# A nanobody against a HicB-like antitoxin domain

An arginine on one of the target's helices meets the starting nanobody in two ways, pairing its charge with an aspartate while lying against aromatic rings. It belongs to a HicB-like antitoxin domain-containing protein from Pseudomonadota, and the site around it extends across loops and strands rich in charged side chains.

Target sequence: MHLRELLAIPYLLEAEAVEREPGEWLIRLTYPELQGCAAEGAVVEHALRDLERRRIDIIVGLVEQGRLPPIPRQPLATSDPVWTVRDLGLSERVTARLTTSNP

Starting nanobody (VHH, 120 residues): QVQLVESGGGMVQPGGSLRLSCAASGFPFHLYFMSWVRRAPGKGPEWVSTIDGYNGSTSYADSVKGRFTISRDNAKNTLYLQMNSLKPEDTALYYCATELFLIRGSERHWGQGTQVTVSS

Numbering runs sequentially along each chain and follows no antibody scheme. The arginine is target Arg54, which faces the binder's CDR2 and part of CDR1. CDR1 also covers the target loop at Gln35 and Gly36, while CDR3 crosses the strands near target Arg28.

All structures and outcomes here come from computation, not from measurement. Each step makes one edit to the baseline, the best design so far, and is judged against it.

## p.Tyr32Trp

In the predictions, p.Tyr32Trp appears to compromise binding. Binder Tyr32, in CDR1, rests against target Gln35 and Gly36, whereas the tryptophan variant cannot be placed reliably. The larger ring may fit poorly so close to the loop's backbone.

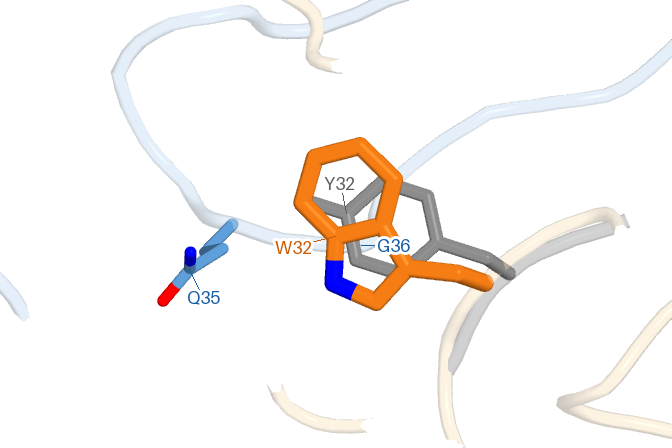
The p.Tyr32Trp edit beside target Gln35 and Gly36, with the old side chain gray, the new one orange and target residues blue. Here and below, any dashes link polar atoms that lie close in one sampled model; only those that persist from model to model count as bonds in the text.

## p.Tyr54His

The p.Tyr54His variant is predicted to bind less strongly than the baseline. In CDR2, Tyr54 lies against target Arg54 and Asp57 and hydrogen-bonds to the latter. Histidine yields no dependable arrangement, perhaps because its shorter side chain cannot both cover the arginine and reach the aspartate.

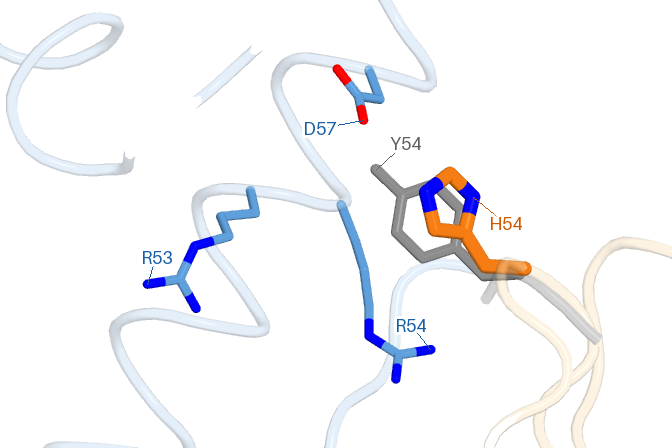
The p.Tyr54His variant laid onto the earlier pose, with target Arg53, Arg54 and Asp57.

## p.Leu31Tyr

For the modelled complex, p.Leu31Tyr is an affinity-reducing change. Leu31 of CDR1 touches target Gly36, and with tyrosine the binder's position becomes uncertain. Glycine offers only backbone as a surface, which a compact aliphatic group may suit better than a long, rigid phenol.

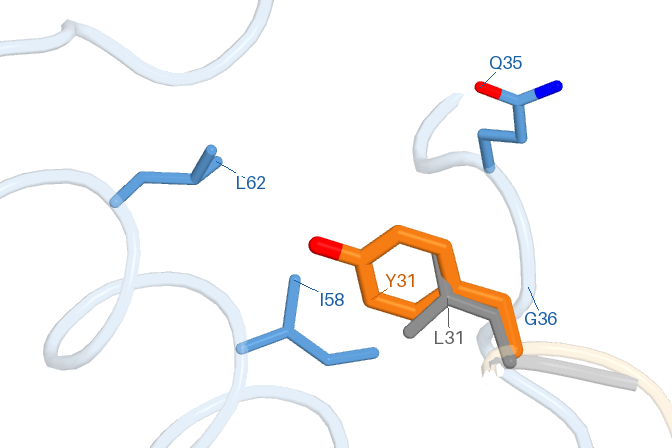
The p.Leu31Tyr variant overlaid on the earlier pose, near target Gln35, Gly36, Ile58 and Leu62.

## p.Tyr32Phe

When p.Tyr32Phe is introduced into the baseline, predicted binding is weakened. Phenylalanine keeps the ring that meets target Gln35 and Gly36, yet no trustworthy complex emerges. Only the hydroxyl is removed, which suggests that a polar tip matters beside this loop.

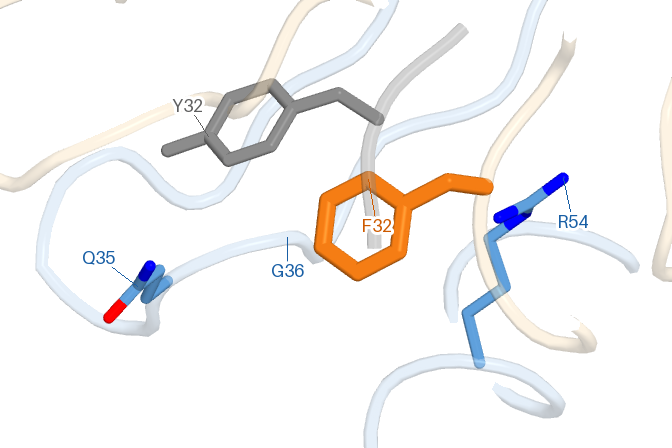
The p.Tyr32Phe edit with target Gln35, Gly36 and Arg54.

## p.Leu31His

By computation, p.Leu31His appears to impair binding. The leucine's contact with target Gly36 gives way to an unresolved interface. Histidine and tyrosine both bring flat rings with polar atoms, so binder position 31 plausibly prefers an aliphatic side chain.

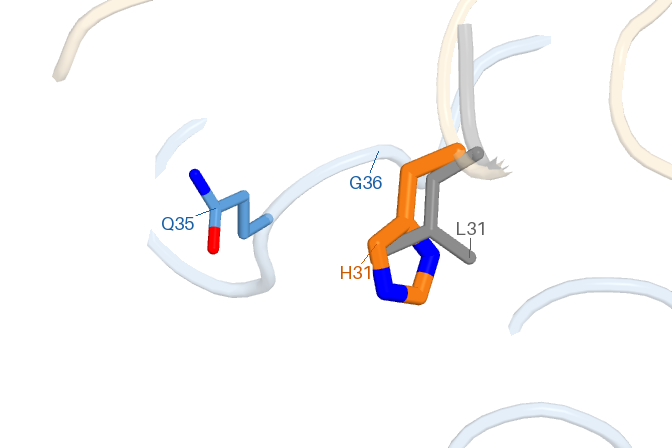
The p.Leu31His variant superposed on the earlier pose, beside target Gln35 and Gly36.

## p.Tyr54Glu

The p.Tyr54Glu variant is expected to hold the target less tightly than the baseline. Glutamate could in principle pair with target Arg54, but the variant has no credible placement. It gives up the tyrosine ring and would bring negative charge toward target Asp57, possibly turning a hydrogen bond into repulsion.

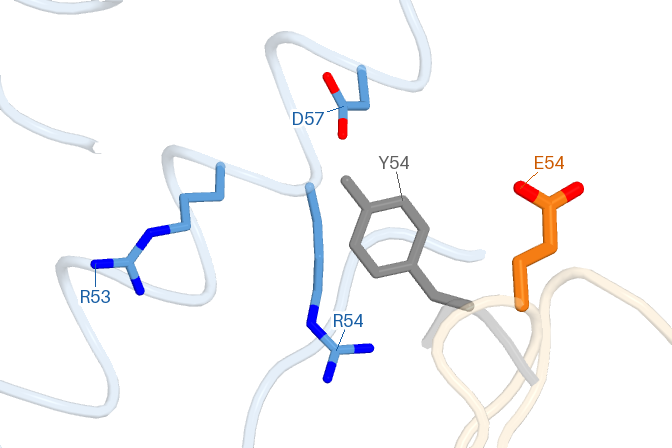
The p.Tyr54Glu variant laid onto the earlier pose, with target Arg53, Arg54 and Asp57.

## p.Phe33Gly

In the computed complex, p.Phe33Gly lowers affinity. Phe33 of CDR1 spans target Ala38, Ala39 and Glu40 on a strand and reaches target Arg54. Glycine removes that surface and loosens the backbone, either of which could explain why the variant finds no settled position.

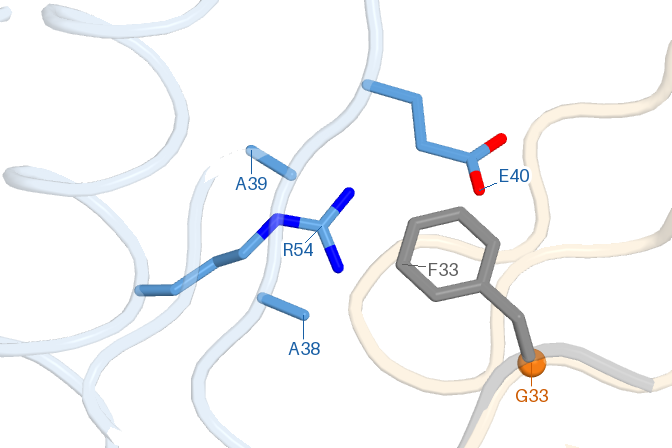
The p.Phe33Gly variant overlaid on the earlier pose, with target Ala38, Ala39, Glu40 and Arg54.

## p.Tyr54Asn

With p.Tyr54Asn in the baseline, modelled binding weakens. Asparagine can donate a hydrogen bond, as tyrosine does to target Asp57, but its contacts cannot be assigned. Taken with histidine and glutamate, it suggests that polarity alone cannot replace tyrosine's reach and broad face against target Arg54.

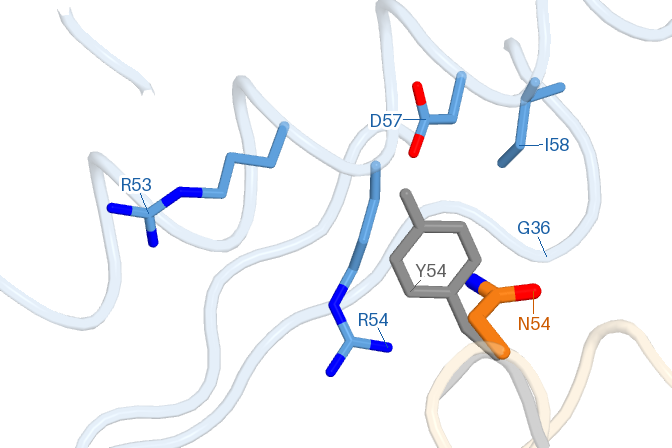
The p.Tyr54Asn variant superposed on the earlier pose, near target Arg54, Asp57 and Ile58.

## p.Phe33Trp

According to the modelling, p.Phe33Trp appears to compromise binding. Tryptophan preserves aromatic character, but the fit over target Ala38 to Glu40 is no longer reliably reproduced. The space between strand and helix may be too narrow for an indole. The starting design remains the baseline.

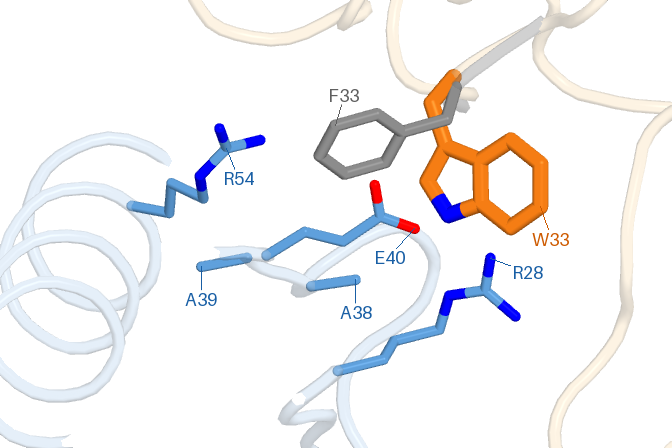
The p.Phe33Trp variant laid onto the earlier pose, with target Arg28, Ala38, Ala39, Glu40 and Arg54.

## p.Phe101Tyr

The p.Phe101Tyr variant is predicted to bind more strongly than the baseline. This CDR3 ring still lies against target Arg28, Thr30 and Ala38, and now also hydrogen-bonds to Arg28. Nearby, binder Ile103 gains contact with target Leu12, and binder Arg104 forms a backbone hydrogen bond with target Glu14. The hydroxyl seems to give the arginine a polar partner without disturbing the ring's fit. The edit is carried forward.

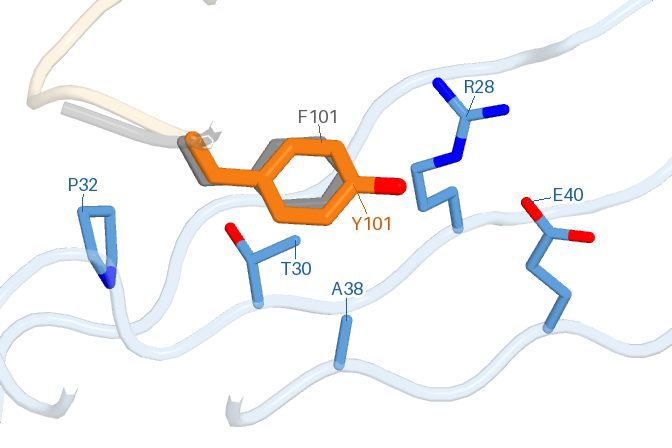
The p.Phe101Tyr edit among target Arg28, Thr30, Pro32, Ala38 and Glu40.

## p.Ile103Phe

For the modelled complex, p.Ile103Phe is a strongly affinity-reducing change. Ile103 of CDR3 sits against target loop residues Leu12 and Glu33, while phenylalanine leaves the docking in doubt. Both side chains are hydrophobic, so size and shape are the likelier cause.

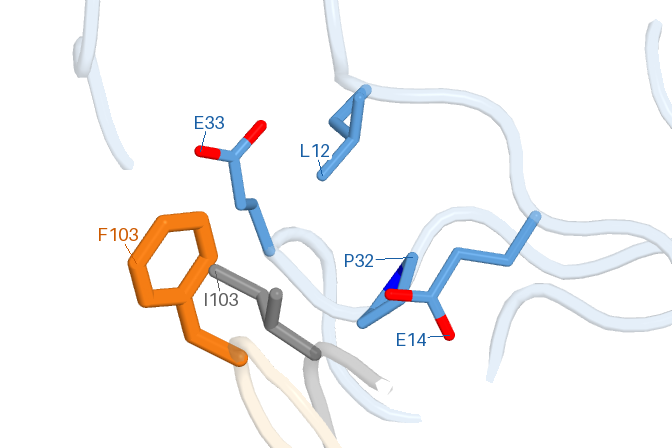
The p.Ile103Phe edit with target Leu12, Glu14, Pro32 and Glu33.

## p.Arg104Gly

When p.Arg104Gly enters the baseline, predicted binding improves. Arginine and glycine make the same backbone hydrogen bond with target Glu14, so the contacts do not explain the gain. The arginine forms no salt bridge, and glycine may simply let CDR3 settle more comfortably. The baseline now carries p.Phe101Tyr/p.Arg104Gly.

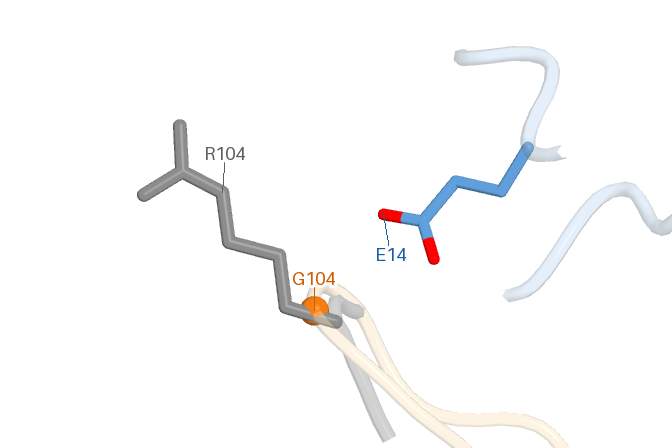
The p.Arg104Gly edit beside target Glu14.

## p.Phe33Val

In the predictions, p.Phe33Val appears to compromise binding severely. Binder Phe33 covers target Ala38, Ala39 and Glu40 in this baseline, and valine gives no convincing complex. It is probably too short to span the strand. With glycine and tryptophan also faring worse, the position appears selective for size.

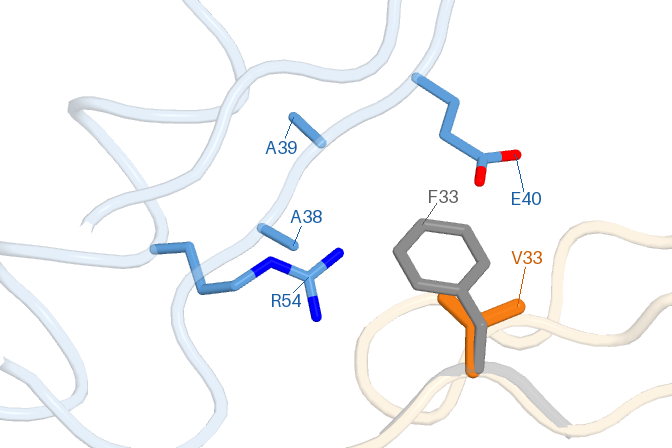
The p.Phe33Val variant overlaid on the earlier pose, with target Ala38, Ala39, Glu40 and Arg54.

## p.Tyr32Asp

The p.Tyr32Asp variant is expected to bind far less strongly than the baseline. By now binder Tyr32 both touches target Gln35 and Gly36 and hydrogen-bonds to the Gly36 backbone, whereas the aspartate variant has no well-defined placement. Aspartate, phenylalanine and tryptophan all lack a hydroxyl at the end of a ring, which may be their shared shortcoming.

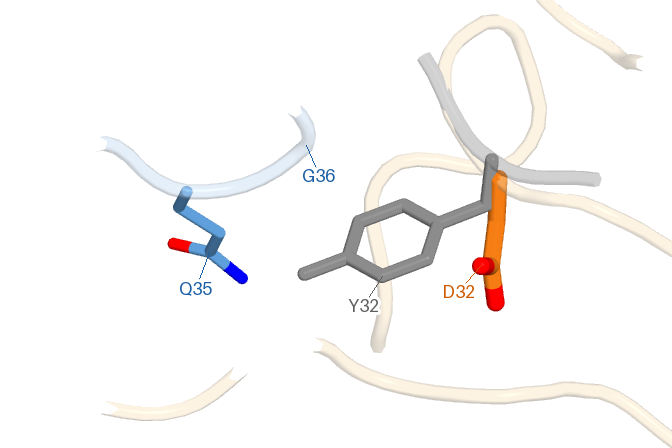
The p.Tyr32Asp edit beside target Gln35 and Gly36.

## p.Ile103Tyr

In the computed complex, p.Ile103Tyr reduces affinity sharply. Tyrosine keeps contact with target Glu33 but meets Pro32 in place of Leu12, and binder Gly104 loses its backbone hydrogen bond with target Glu14. A bulky ring seems to displace this stretch of CDR3, a reading that also fits phenylalanine.

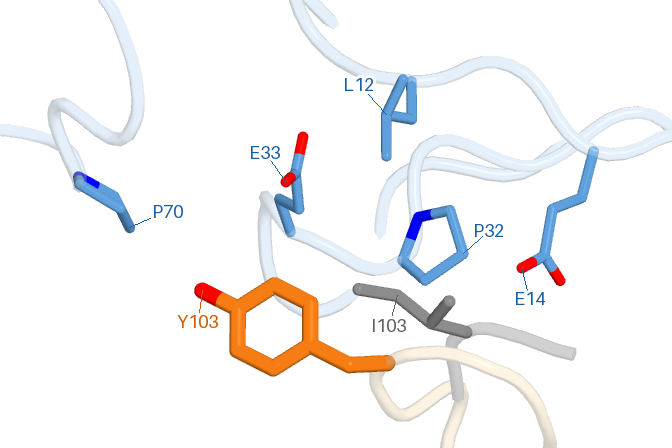
The p.Ile103Tyr edit among target Leu12, Glu14, Pro32, Glu33 and Pro70.

## p.Asp52Ile

When p.Asp52Ile is introduced, modelled binding is greatly weakened. Asp52 of CDR2 forms the salt bridge with target Arg54, and with isoleucine the binder cannot be positioned with any assurance. A hydrocarbon here would presumably leave the partly covered arginine without its countercharge.

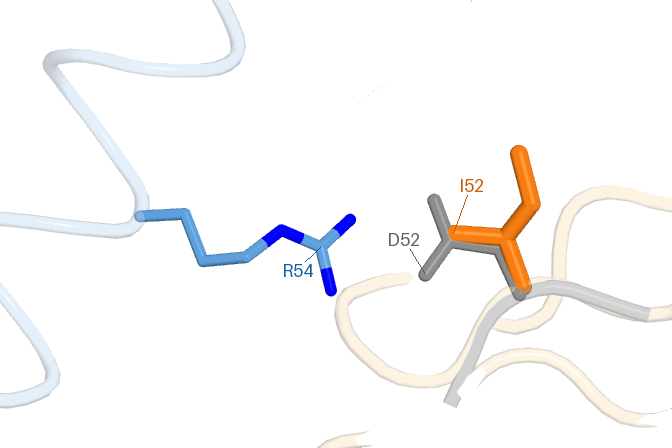
The p.Asp52Ile variant superposed on the earlier pose, beside target Arg54.

## p.Thr50Asp

By computation, p.Thr50Asp appears to impair binding greatly. Thr50 of CDR2 rests against target Arg20, so an acid might look complementary, yet no reliable interface results. The contacts leave the cause open. One possibility is that the carboxylate sheds water without reaching a geometry that repays the cost.

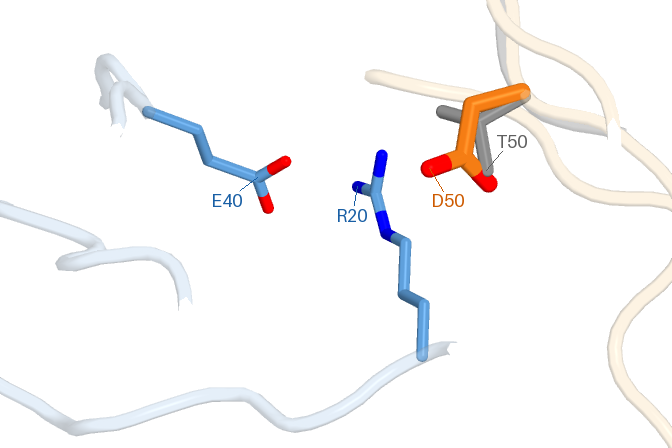
The p.Thr50Asp variant laid onto the earlier pose, with target Arg20 and Glu40.

## p.Glu99Asp

The p.Glu99Asp variant is predicted to bind more tightly than the baseline. Glu99 of CDR3 forms a salt bridge with target Arg28 but lies close to the like charge of target Glu16. The shorter aspartate keeps the bridge, nestles against Arg28 and no longer approaches Glu16, which probably relieves repulsion.

Binder Gly105 also gains a backbone hydrogen bond with target Glu14. Against this, binder Tyr32 loses contact with target Gln35, and binder Arg108 brings positive charge near target Arg28. These costs are apparently outweighed, and the edit joins the baseline.

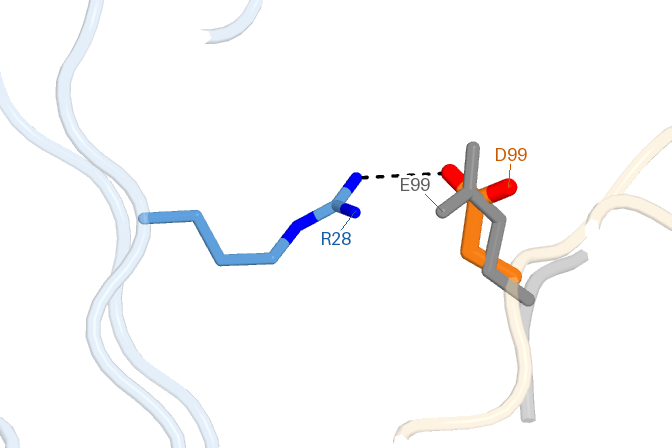
The p.Glu99Asp edit beside target Arg28.

## p.Ser59Gly

For the modelled complex, p.Ser59Gly is a roughly affinity-neutral change. Ser59 of CDR2 hydrogen-bonds to target Arg20, while glycine makes no lasting contact. However, binder Asp62 is no longer close to the like-charged target Glu24, so loss and relief may cancel. The baseline keeps serine.

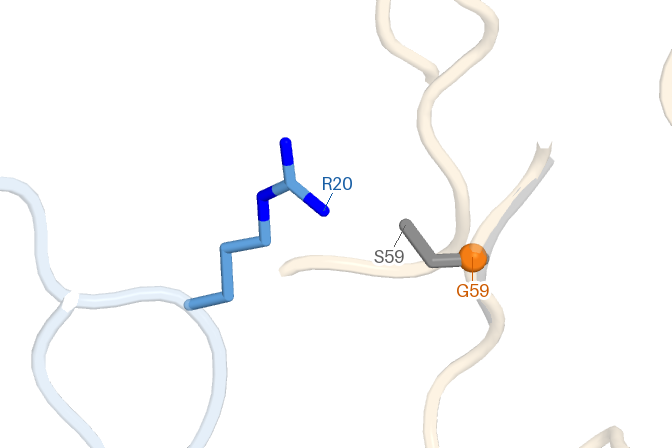
The p.Ser59Gly edit beside target Arg20.

## The design with p.Glu99Asp/p.Phe101Tyr/p.Arg104Gly

The best design of the series carries p.Glu99Asp/p.Phe101Tyr/p.Arg104Gly, all in CDR3. It ranks far above the start, and its interface is predicted with confidence.

Final sequence: QVQLVESGGGMVQPGGSLRLSCAASGFPFHLYFMSWVRRAPGKGPEWVSTIDGYNGSTSYADSVKGRFTISRDNAKNTLYLQMNSLKPEDTALYYCATDLYLIGGSERHWGQGTQVTVSS

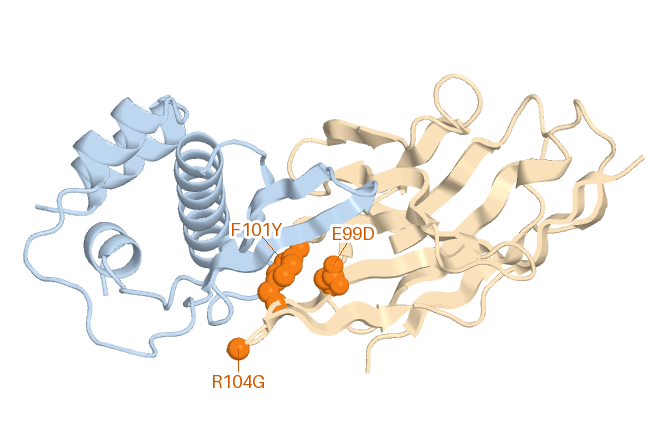
The whole final complex, with the target pale blue, the binder pale orange and the side chains that differ from the start as orange spheres.

## What the target asks of a binder

Along the target's strands, the predictions favor a short acid at binder position 99, pairing with target Arg28 while staying clear of Glu16. They favor tyrosine at 101, over target Arg28, Thr30, Gly36 and Ala38, although its hydrogen bond to Arg28 is absent from the final model and may not be the whole reason. Isoleucine suits position 103, ending up against target Leu12 and Pro32, and glycine suits 104. Binder Gly104 and Gly105 make backbone hydrogen bonds with target Glu14, while binder Ser106 hydrogen-bonds to target Glu16 and Arg28.

At the helix, the predictions favor binder Asp52 as the countercharge to target Arg54, with binder Tyr54 covering that arginine and bonding to target Asp57. In CDR1 they prefer aliphatic Leu31, the ring and hydroxyl of Tyr32 at target Gly36, and Phe33 against the strand at target Glu40. The hydrogen bond from binder Ser59 appears dispensable.

The computed results argue against rings at binder positions 31 and 103, a larger or smaller residue at 33, and giving up tyrosine at 32 or 54. They also argue against removing the charge at 52, or placing an acid at 50 or 54 merely because a target arginine is near.